# Reading a nanobody interface on a DUF6054 family protein

The surface this nanobody covers is a largely helical patch, edged by loops, on a DUF6054 family protein from Carnobacterium. The target sequence may be just one domain of that protein. All structures and binding effects described here are predicted by computer, and none is measured in a laboratory.

Target sequence: MAHFTKTITADYNEILNMLDTTIRNFGVSVKLVAENAVTVEKVEVTTRVYEKLFLRSSSYASISLTVIGNQEEVIISAIGAAGGEGLLNISWGAEKNFVTRLEKALIDQGF

Starting nanobody: EVQLVESGGGLVQAGGSLRLSCVASGIIVSKRTLAWYRQPPGNERDWVATIRGDKTNYADSVKGRFTVSRDNAKNTLYLQMNSLEPEDTATYYCWDLKLNIWGQGTLVTVSS

Residues are numbered sequentially along each chain, without an antibody numbering scheme. At the start, the binder's CDR3 loop lies against target Glu14, Asn17, Met18 and Thr21. Its framework also touches Thr21, along with Asn25 to Gly27, Asp108 and Gln109. Every change below is in the binder, and each mutant is built from and compared with the best design so far.

## N100S

What happens when Asn100 in CDR3 is shortened to serine?

Result: The modelled interaction gets stronger, and Ser100 is carried forward. Asn100 rests against target Asn17 and hydrogen-bonds to target Thr21. Serine keeps only the contact with Asn17, so the contacts do not explain the gain, though they suggest that the hydrogen bond is dispensable.

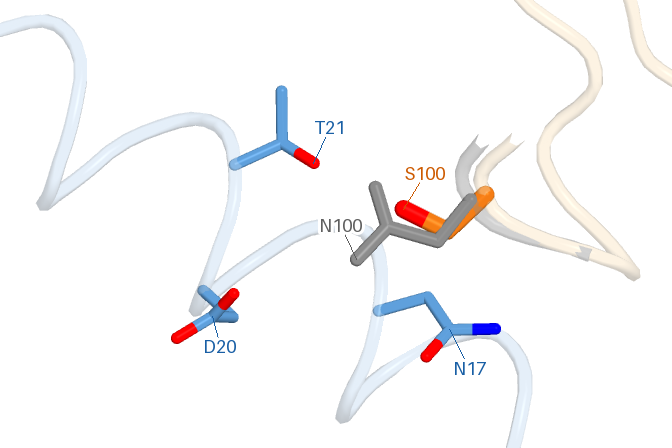
N100S beside target Asn17, Asp20 and Thr21, with the old side chain gray, the new one orange and target residues blue. These views use one predicted model apiece and draw its polar contacts as dashes; the description keeps to bonds found in a majority of the models.

## K98S

How does the design fare with a small, uncharged serine replacing Lys98 in CDR3?

Result: The change is predicted to be neutral, so Lys98 stays. Serine gives up lysine's contact with target Glu14 but retains the hydrogen bond to target Asn17, which comes from the binder's backbone. Elsewhere, binder Thr33 gains a hydrogen bond to Glu14 and the backbone of binder Arg45 gains one to target Asn25, while binder Leu97 leaves target Met18. These shifts may offset one another.

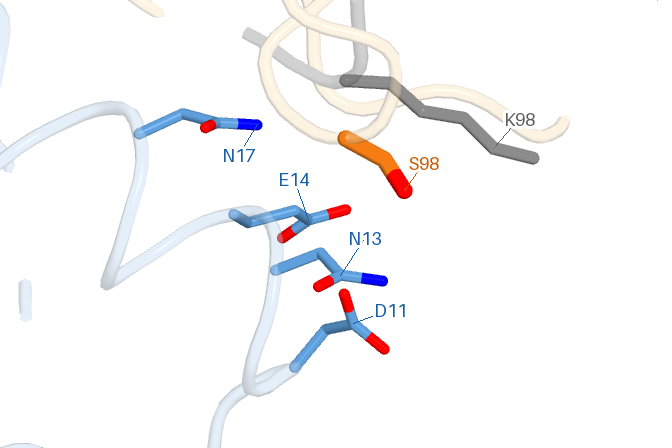
K98S with target Asp11, Asn13, Glu14 and Asn17.

## N57L/L97Y/S100V

What follows from leucine at CDR2 position 57, combined with tyrosine at 97 and valine at 100 in CDR3?

Result: This mutant scores far below the best design so far in the predictions and is dropped. Beforehand, Asn57 touches target Gln109, Leu97 lies across target Glu14, Asn17 and Met18, and Ser100 meets Asn17. The mutant has no reliable placement on the target, and the loss cannot be assigned to any one change.

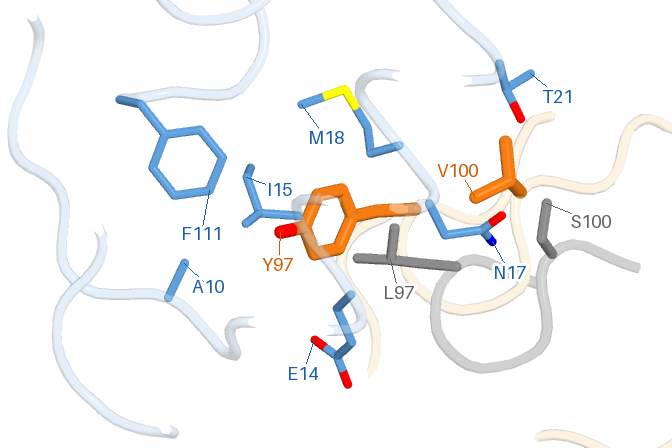
L97Y and S100V with nearby target residues, including Glu14, Asn17, Met18, Thr21 and Phe111.

## R52M

What is the effect of exchanging Arg52 in CDR2 for methionine?

Result: The modelled interaction gets much weaker, and Arg52 is retained. Arginine lies against Phe111, the last residue of the target sequence, whereas the methionine mutant cannot be positioned with confidence. Methionine is also long and flexible, so the missing feature may be arginine's flat, positively charged tip, which suits aromatic rings and can donate hydrogen bonds.

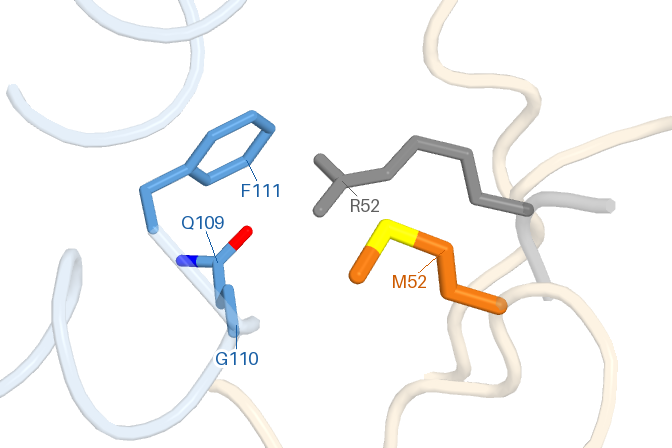
R52M next to target Gln109, Gly110 and Phe111.

## L99K

How does the design respond when Leu99 in CDR3 becomes a positively charged lysine?

Result: L99K is predicted to be beneficial and joins Ser100 in the best design so far. Both side chains only graze target Asn17. The new hydrogen bonds appear elsewhere: binder Thr33 to target Glu14, the backbone of binder Arg45 to target Asn25, and binder Arg52 to the backbone of target Thr9. The benefit may be indirect, perhaps because lysine suits a position at the interface's edge and a nearby surface bearing acidic residues.

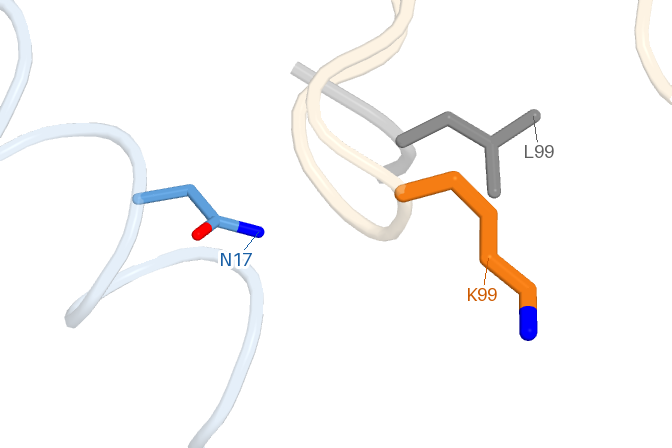
L99K with target Asn17.

## K98S alongside Lys99

What does serine at position 98 do when its CDR3 neighbour is lysine?

Result: The modelled interaction gets weaker, so Lys98 remains. In this background Lys98 reaches target Asp11 and forms a salt bridge. Serine still touches target Glu14 and keeps the backbone hydrogen bond to target Asn17, but loses Asp11. The salt bridge is absent in the earlier background, which plausibly explains why the same change is neutral there.

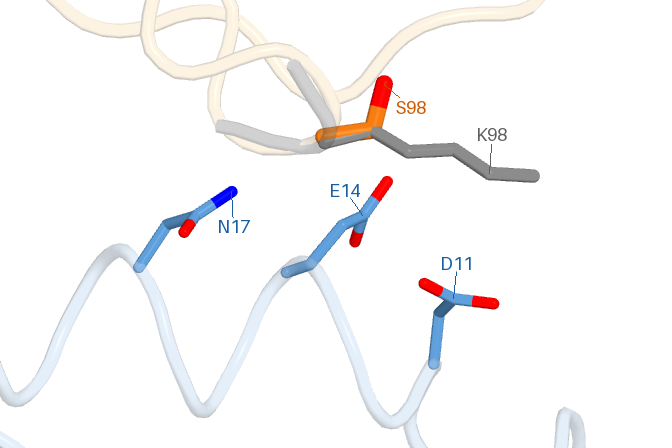
K98S with target Asp11, Glu14 and Asn17.

## R32K/T50W/N57L

What happens with lysine at CDR1 position 32, plus tryptophan at 50 and leucine at 57 in CDR2?

Result: The combination is predicted to be strongly deleterious and is discarded. In the parent, Arg32 has no consistent target contact and Thr50 just brushes target Gln109. Asn57 touches Gln109 and hydrogen-bonds to the backbone of target Asp108. Leucine's side chain cannot make that bond, and tryptophan might crowd the site, but the mutant yields no dependable complex in which to check either idea.

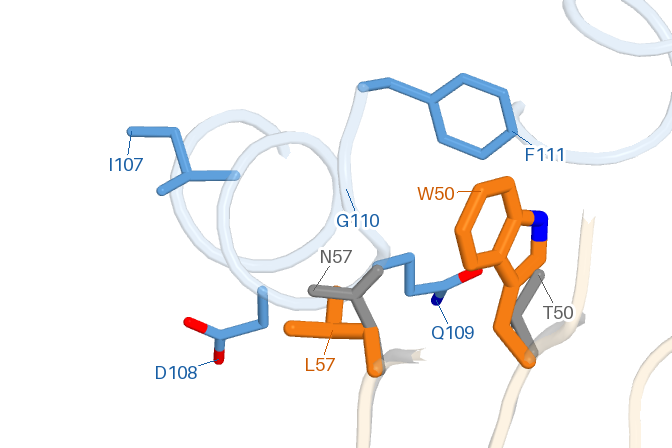
N57L and T50W, overlaid on the earlier design's pose, beside target Ile107 to Phe111.

## L97R/K98H/S100Q

How does CDR3 fare with arginine at 97, histidine at 98 and glutamine at 100?

Result: Predicted binding scores far below the best design so far, and none of these changes is kept. Leu97 sits against target Glu14, Met18 and Phe111, Lys98 pairs with target Asp11, and Ser100 touches target Asn17. The mutant's position is uncertain. Placing a charge by Met18 and Phe111 or giving up the salt bridge could be costly, but neither effect is isolated here.

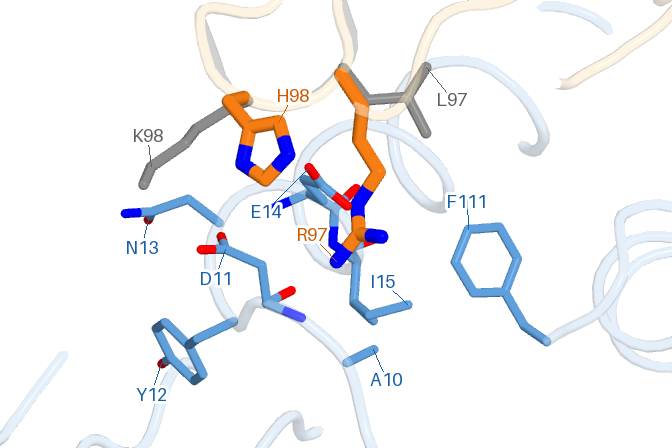
L97R and K98H, overlaid on the earlier design's pose, with target residues including Asp11, Glu14 and Phe111.

## T33P/N57Y/L97Y

What comes of proline at CDR1 position 33, with tyrosines at CDR2 position 57 and CDR3 position 97?

Result: The modelled interaction gets stronger, and all three changes are carried forward. Pro33 rests on target Glu14, where threonine makes a hydrogen bond. Tyr57 gives up asparagine's bond to the target Asp108 backbone and covers target Gln109 and Gly110. Tyr97 preserves leucine's contacts with target Glu14, Met18 and Phe111 and the backbone bond to Asn17, while adding a hydrogen bond to Gln109.

Binder Arg52 shifts its hydrogen bonding from the backbones of target Thr9 and Gly110 to that of Gln109. Binder Glu44 gains a bond to the target Val28 backbone, and binder Lys98 no longer lies against target Asp11. The credit belongs to the set. Since L97Y also appears in the much weaker N57L/L97Y/S100V, that earlier outcome is no verdict on tyrosine alone.

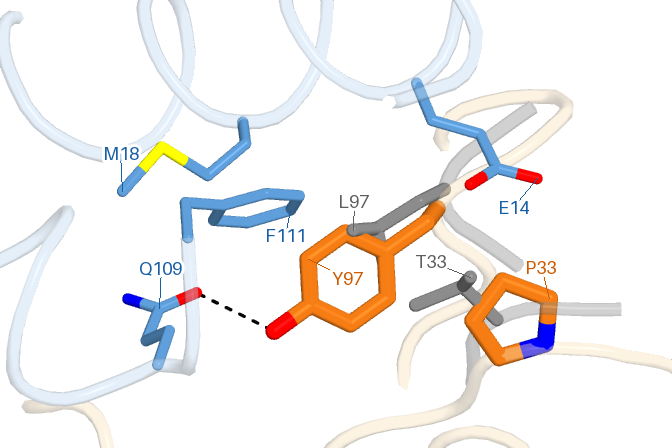
L97Y and T33P with target Glu14, Met18, Gln109 and Phe111.

## Y97W

What happens when the ring at CDR3 position 97 grows from tyrosine to tryptophan?

Result: The predicted effect is neutral, and Tyr97 stays. Tryptophan still covers target Glu14, Met18 and Phe111, and touches target Gln109 without hydrogen-bonding to it. Binder Thr50 gains a bond to Gln109, while binder Glu44 and Arg45 lose theirs to target Val28 and Asn25. A broad aromatic face may matter more here than tyrosine's hydroxyl.

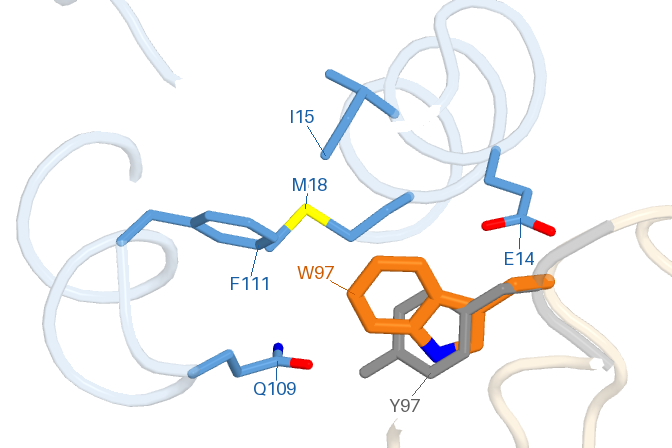
Y97W among target Glu14, Ile15, Met18, Gln109 and Phe111.

## Y97H

How does histidine, a smaller and more polar ring, compare at position 97?

Result: Histidine scores far below tyrosine in the predictions and is not adopted. It holds on to target Glu14, Met18 and Asn17 but reaches neither Phe111 nor Gln109. Binder Arg52 gains a salt bridge with Glu14 and binder Lys98 regains target Asp11, without making up the loss. This suggests that the side chain needs enough nonpolar bulk to span Met18 and Phe111.

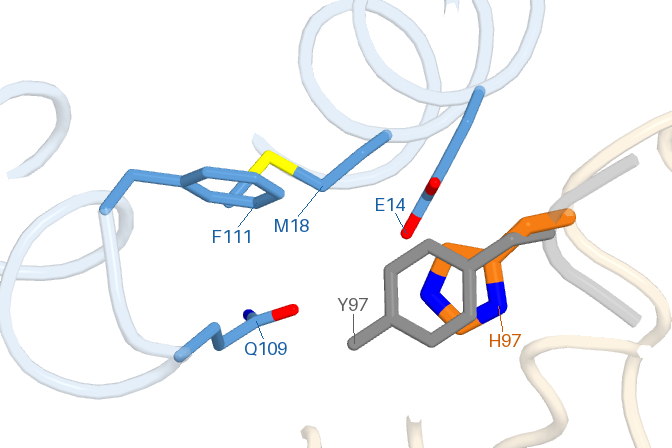
Y97H with target Glu14, Met18, Gln109 and Phe111.

## P33F/R52Q/Y97D

What is the outcome of phenylalanine at 33, glutamine at 52 and aspartate at 97, one change in each CDR?

Result: The modelled interaction gets far weaker, and the mutant is set aside. It replaces Pro33 on target Glu14, Arg52 on target Gln109 and Phe111, and Tyr97, which touches all of these. No trustworthy binding geometry emerges. Aspartate near Glu14 could be repelled, but the individual contributions cannot be separated in this mutant.

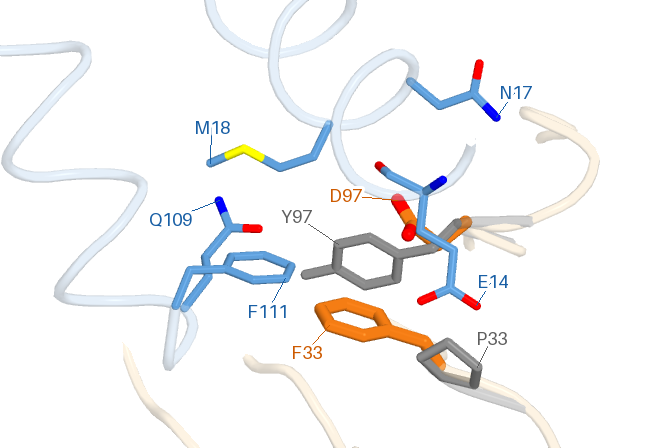
Y97D and P33F, overlaid on the earlier design's pose, with target Glu14, Asn17, Met18, Gln109 and Phe111.

## Y97N

What does a short, uncharged amide do in place of Tyr97?

Result: Y97N is predicted to be deleterious, so tyrosine is kept. Asparagine stays by target Glu14 and Asn17 and adds a hydrogen bond to the Glu14 backbone, but loses target Met18, Gln109 and Phe111. Binder Trp95 also leaves Met18. The loss fits a need for nonpolar coverage, although the contacts do not explain why histidine suffers the larger drop.

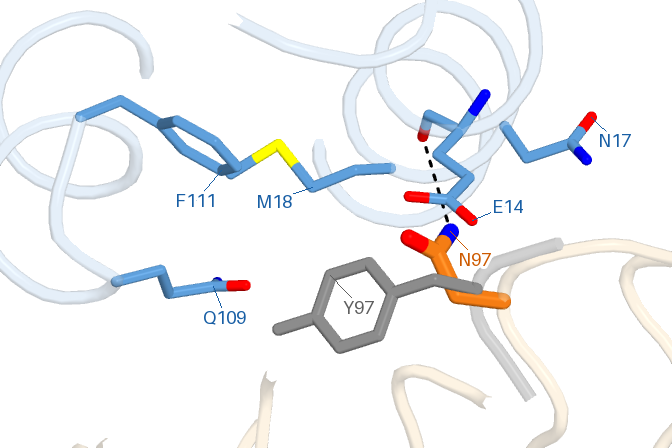
Y97N with target Glu14, Asn17, Met18, Gln109 and Phe111.

## P33N

How does asparagine compare with proline at CDR1 position 33?

Result: The two score about level in the predictions, and Pro33 remains. Asparagine keeps the contact with target Glu14 and adds a hydrogen bond to it, while binder Arg52 gains one to the target Gly110 backbone. These bonds bring no clear advantage, perhaps because they replace bonds to water. Proline's rigid ring appears not to be essential.

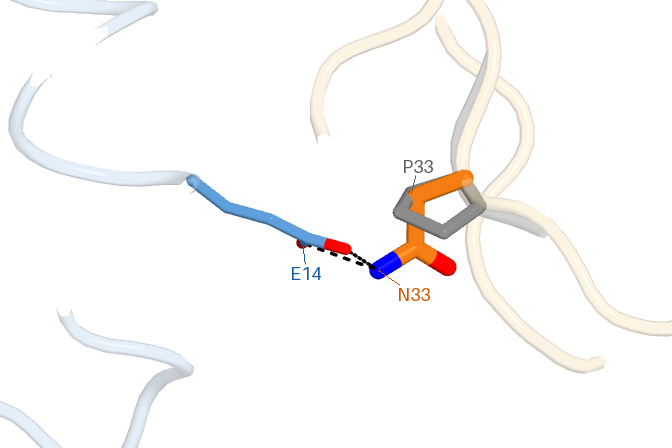
P33N beside target Glu14.

## R52Q

What happens when glutamine replaces Arg52 in CDR2 as the only change?

Result: The modelled interaction gets much weaker, and Arg52 stays. Arginine hydrogen-bonds to the target Gln109 backbone and lies against Phe111. With glutamine, the binder adopts a different pose, in which residue 52 touches target Ser29 and Leu53 and bonds to the Ser29 backbone. Together with R52M, this suggests that arginine's reach and charged tip help hold the binder at its site.

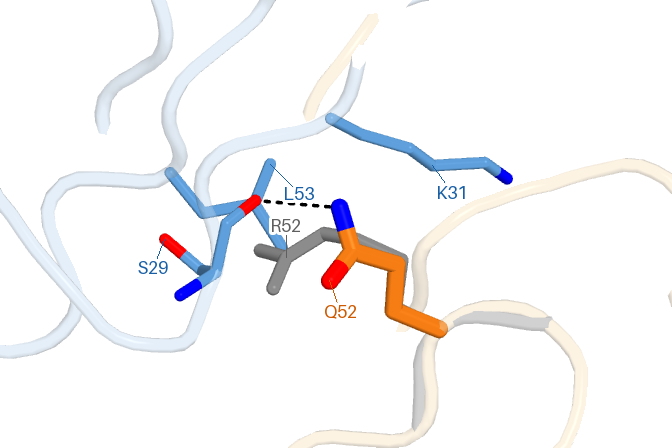
R52Q with target Ser29, Lys31 and Leu53, the old binder overlaid on the new pose.

## T50I/Y57V/S100Q

What follows from isoleucine at 50 and valine at 57 in CDR2, with glutamine at CDR3 position 100?

Result: This set is predicted to be strongly deleterious and is not kept. In the parent, Thr50 skims target Gln109, Tyr57 covers Gln109 and Gly110, and Ser100 meets target Asn17. The mutant has no well-defined placement. Valine offers much less surface than tyrosine, but either of the other changes could also be responsible.

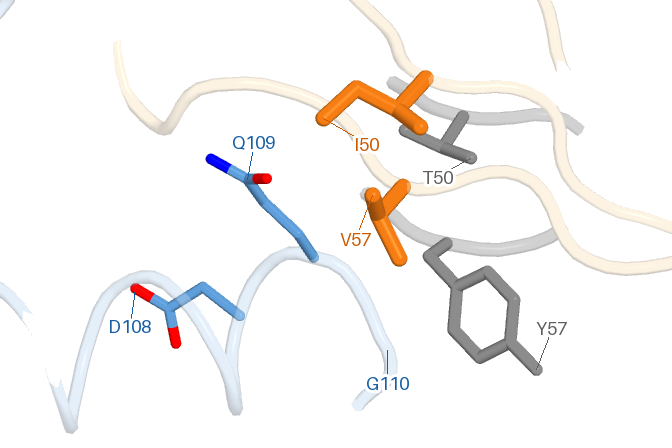
Y57V and T50I beside target Asp108, Gln109 and Gly110.

## The final design

The best design overall carries T33P/N57Y/L97Y/L99K/N100S. It scores far above the starting nanobody in predicted binding, and its interface is modelled with confidence.

Final nanobody: EVQLVESGGGLVQAGGSLRLSCVASGIIVSKRPLAWYRQPPGNERDWVATIRGDKTYYADSVKGRFTVSRDNAKNTLYLQMNSLEPEDTATYYCWDYKKSIWGQGTLVTVSS

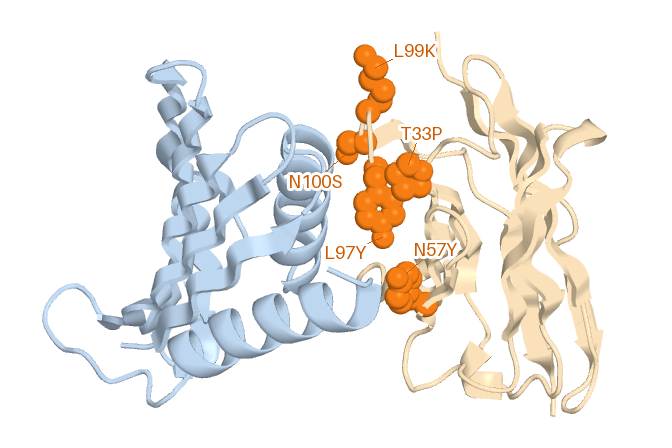
The whole final complex, with the target pale blue, the binder pale orange and side chains that differ from the start as orange spheres.

## What this target wants from a binder

The predictions most clearly favor two features. One is a large aromatic side chain at binder position 97, tyrosine or tryptophan, spanning target Glu14, Met18, Gln109 and Phe111. The other is arginine at binder position 52, beside Phe111 and the Gln109 backbone.

Around these, the predictions favor serine over asparagine at 100 and lysine over leucine at 99. Lysine at 98 helps in a background where it pairs with target Asp11, while position 33 accepts proline or asparagine against Glu14. Tyr57 covers target Gln109 and Gly110, though its benefit is never isolated.

The remaining modelled contacts come largely from binder residues that are never varied. Tyr37, Trp95 and Trp102 surround target Thr21, Glu44 and Arg45 meet Asn25, Trp47 covers Asp108 and Gln109, and Asp60 forms a salt bridge with Lys104.

The predictions argue against smaller polar residues at 97 and against methionine or glutamine at 52. They also caution against adding hydrogen bonds at the expense of covering target Met18 and Phe111.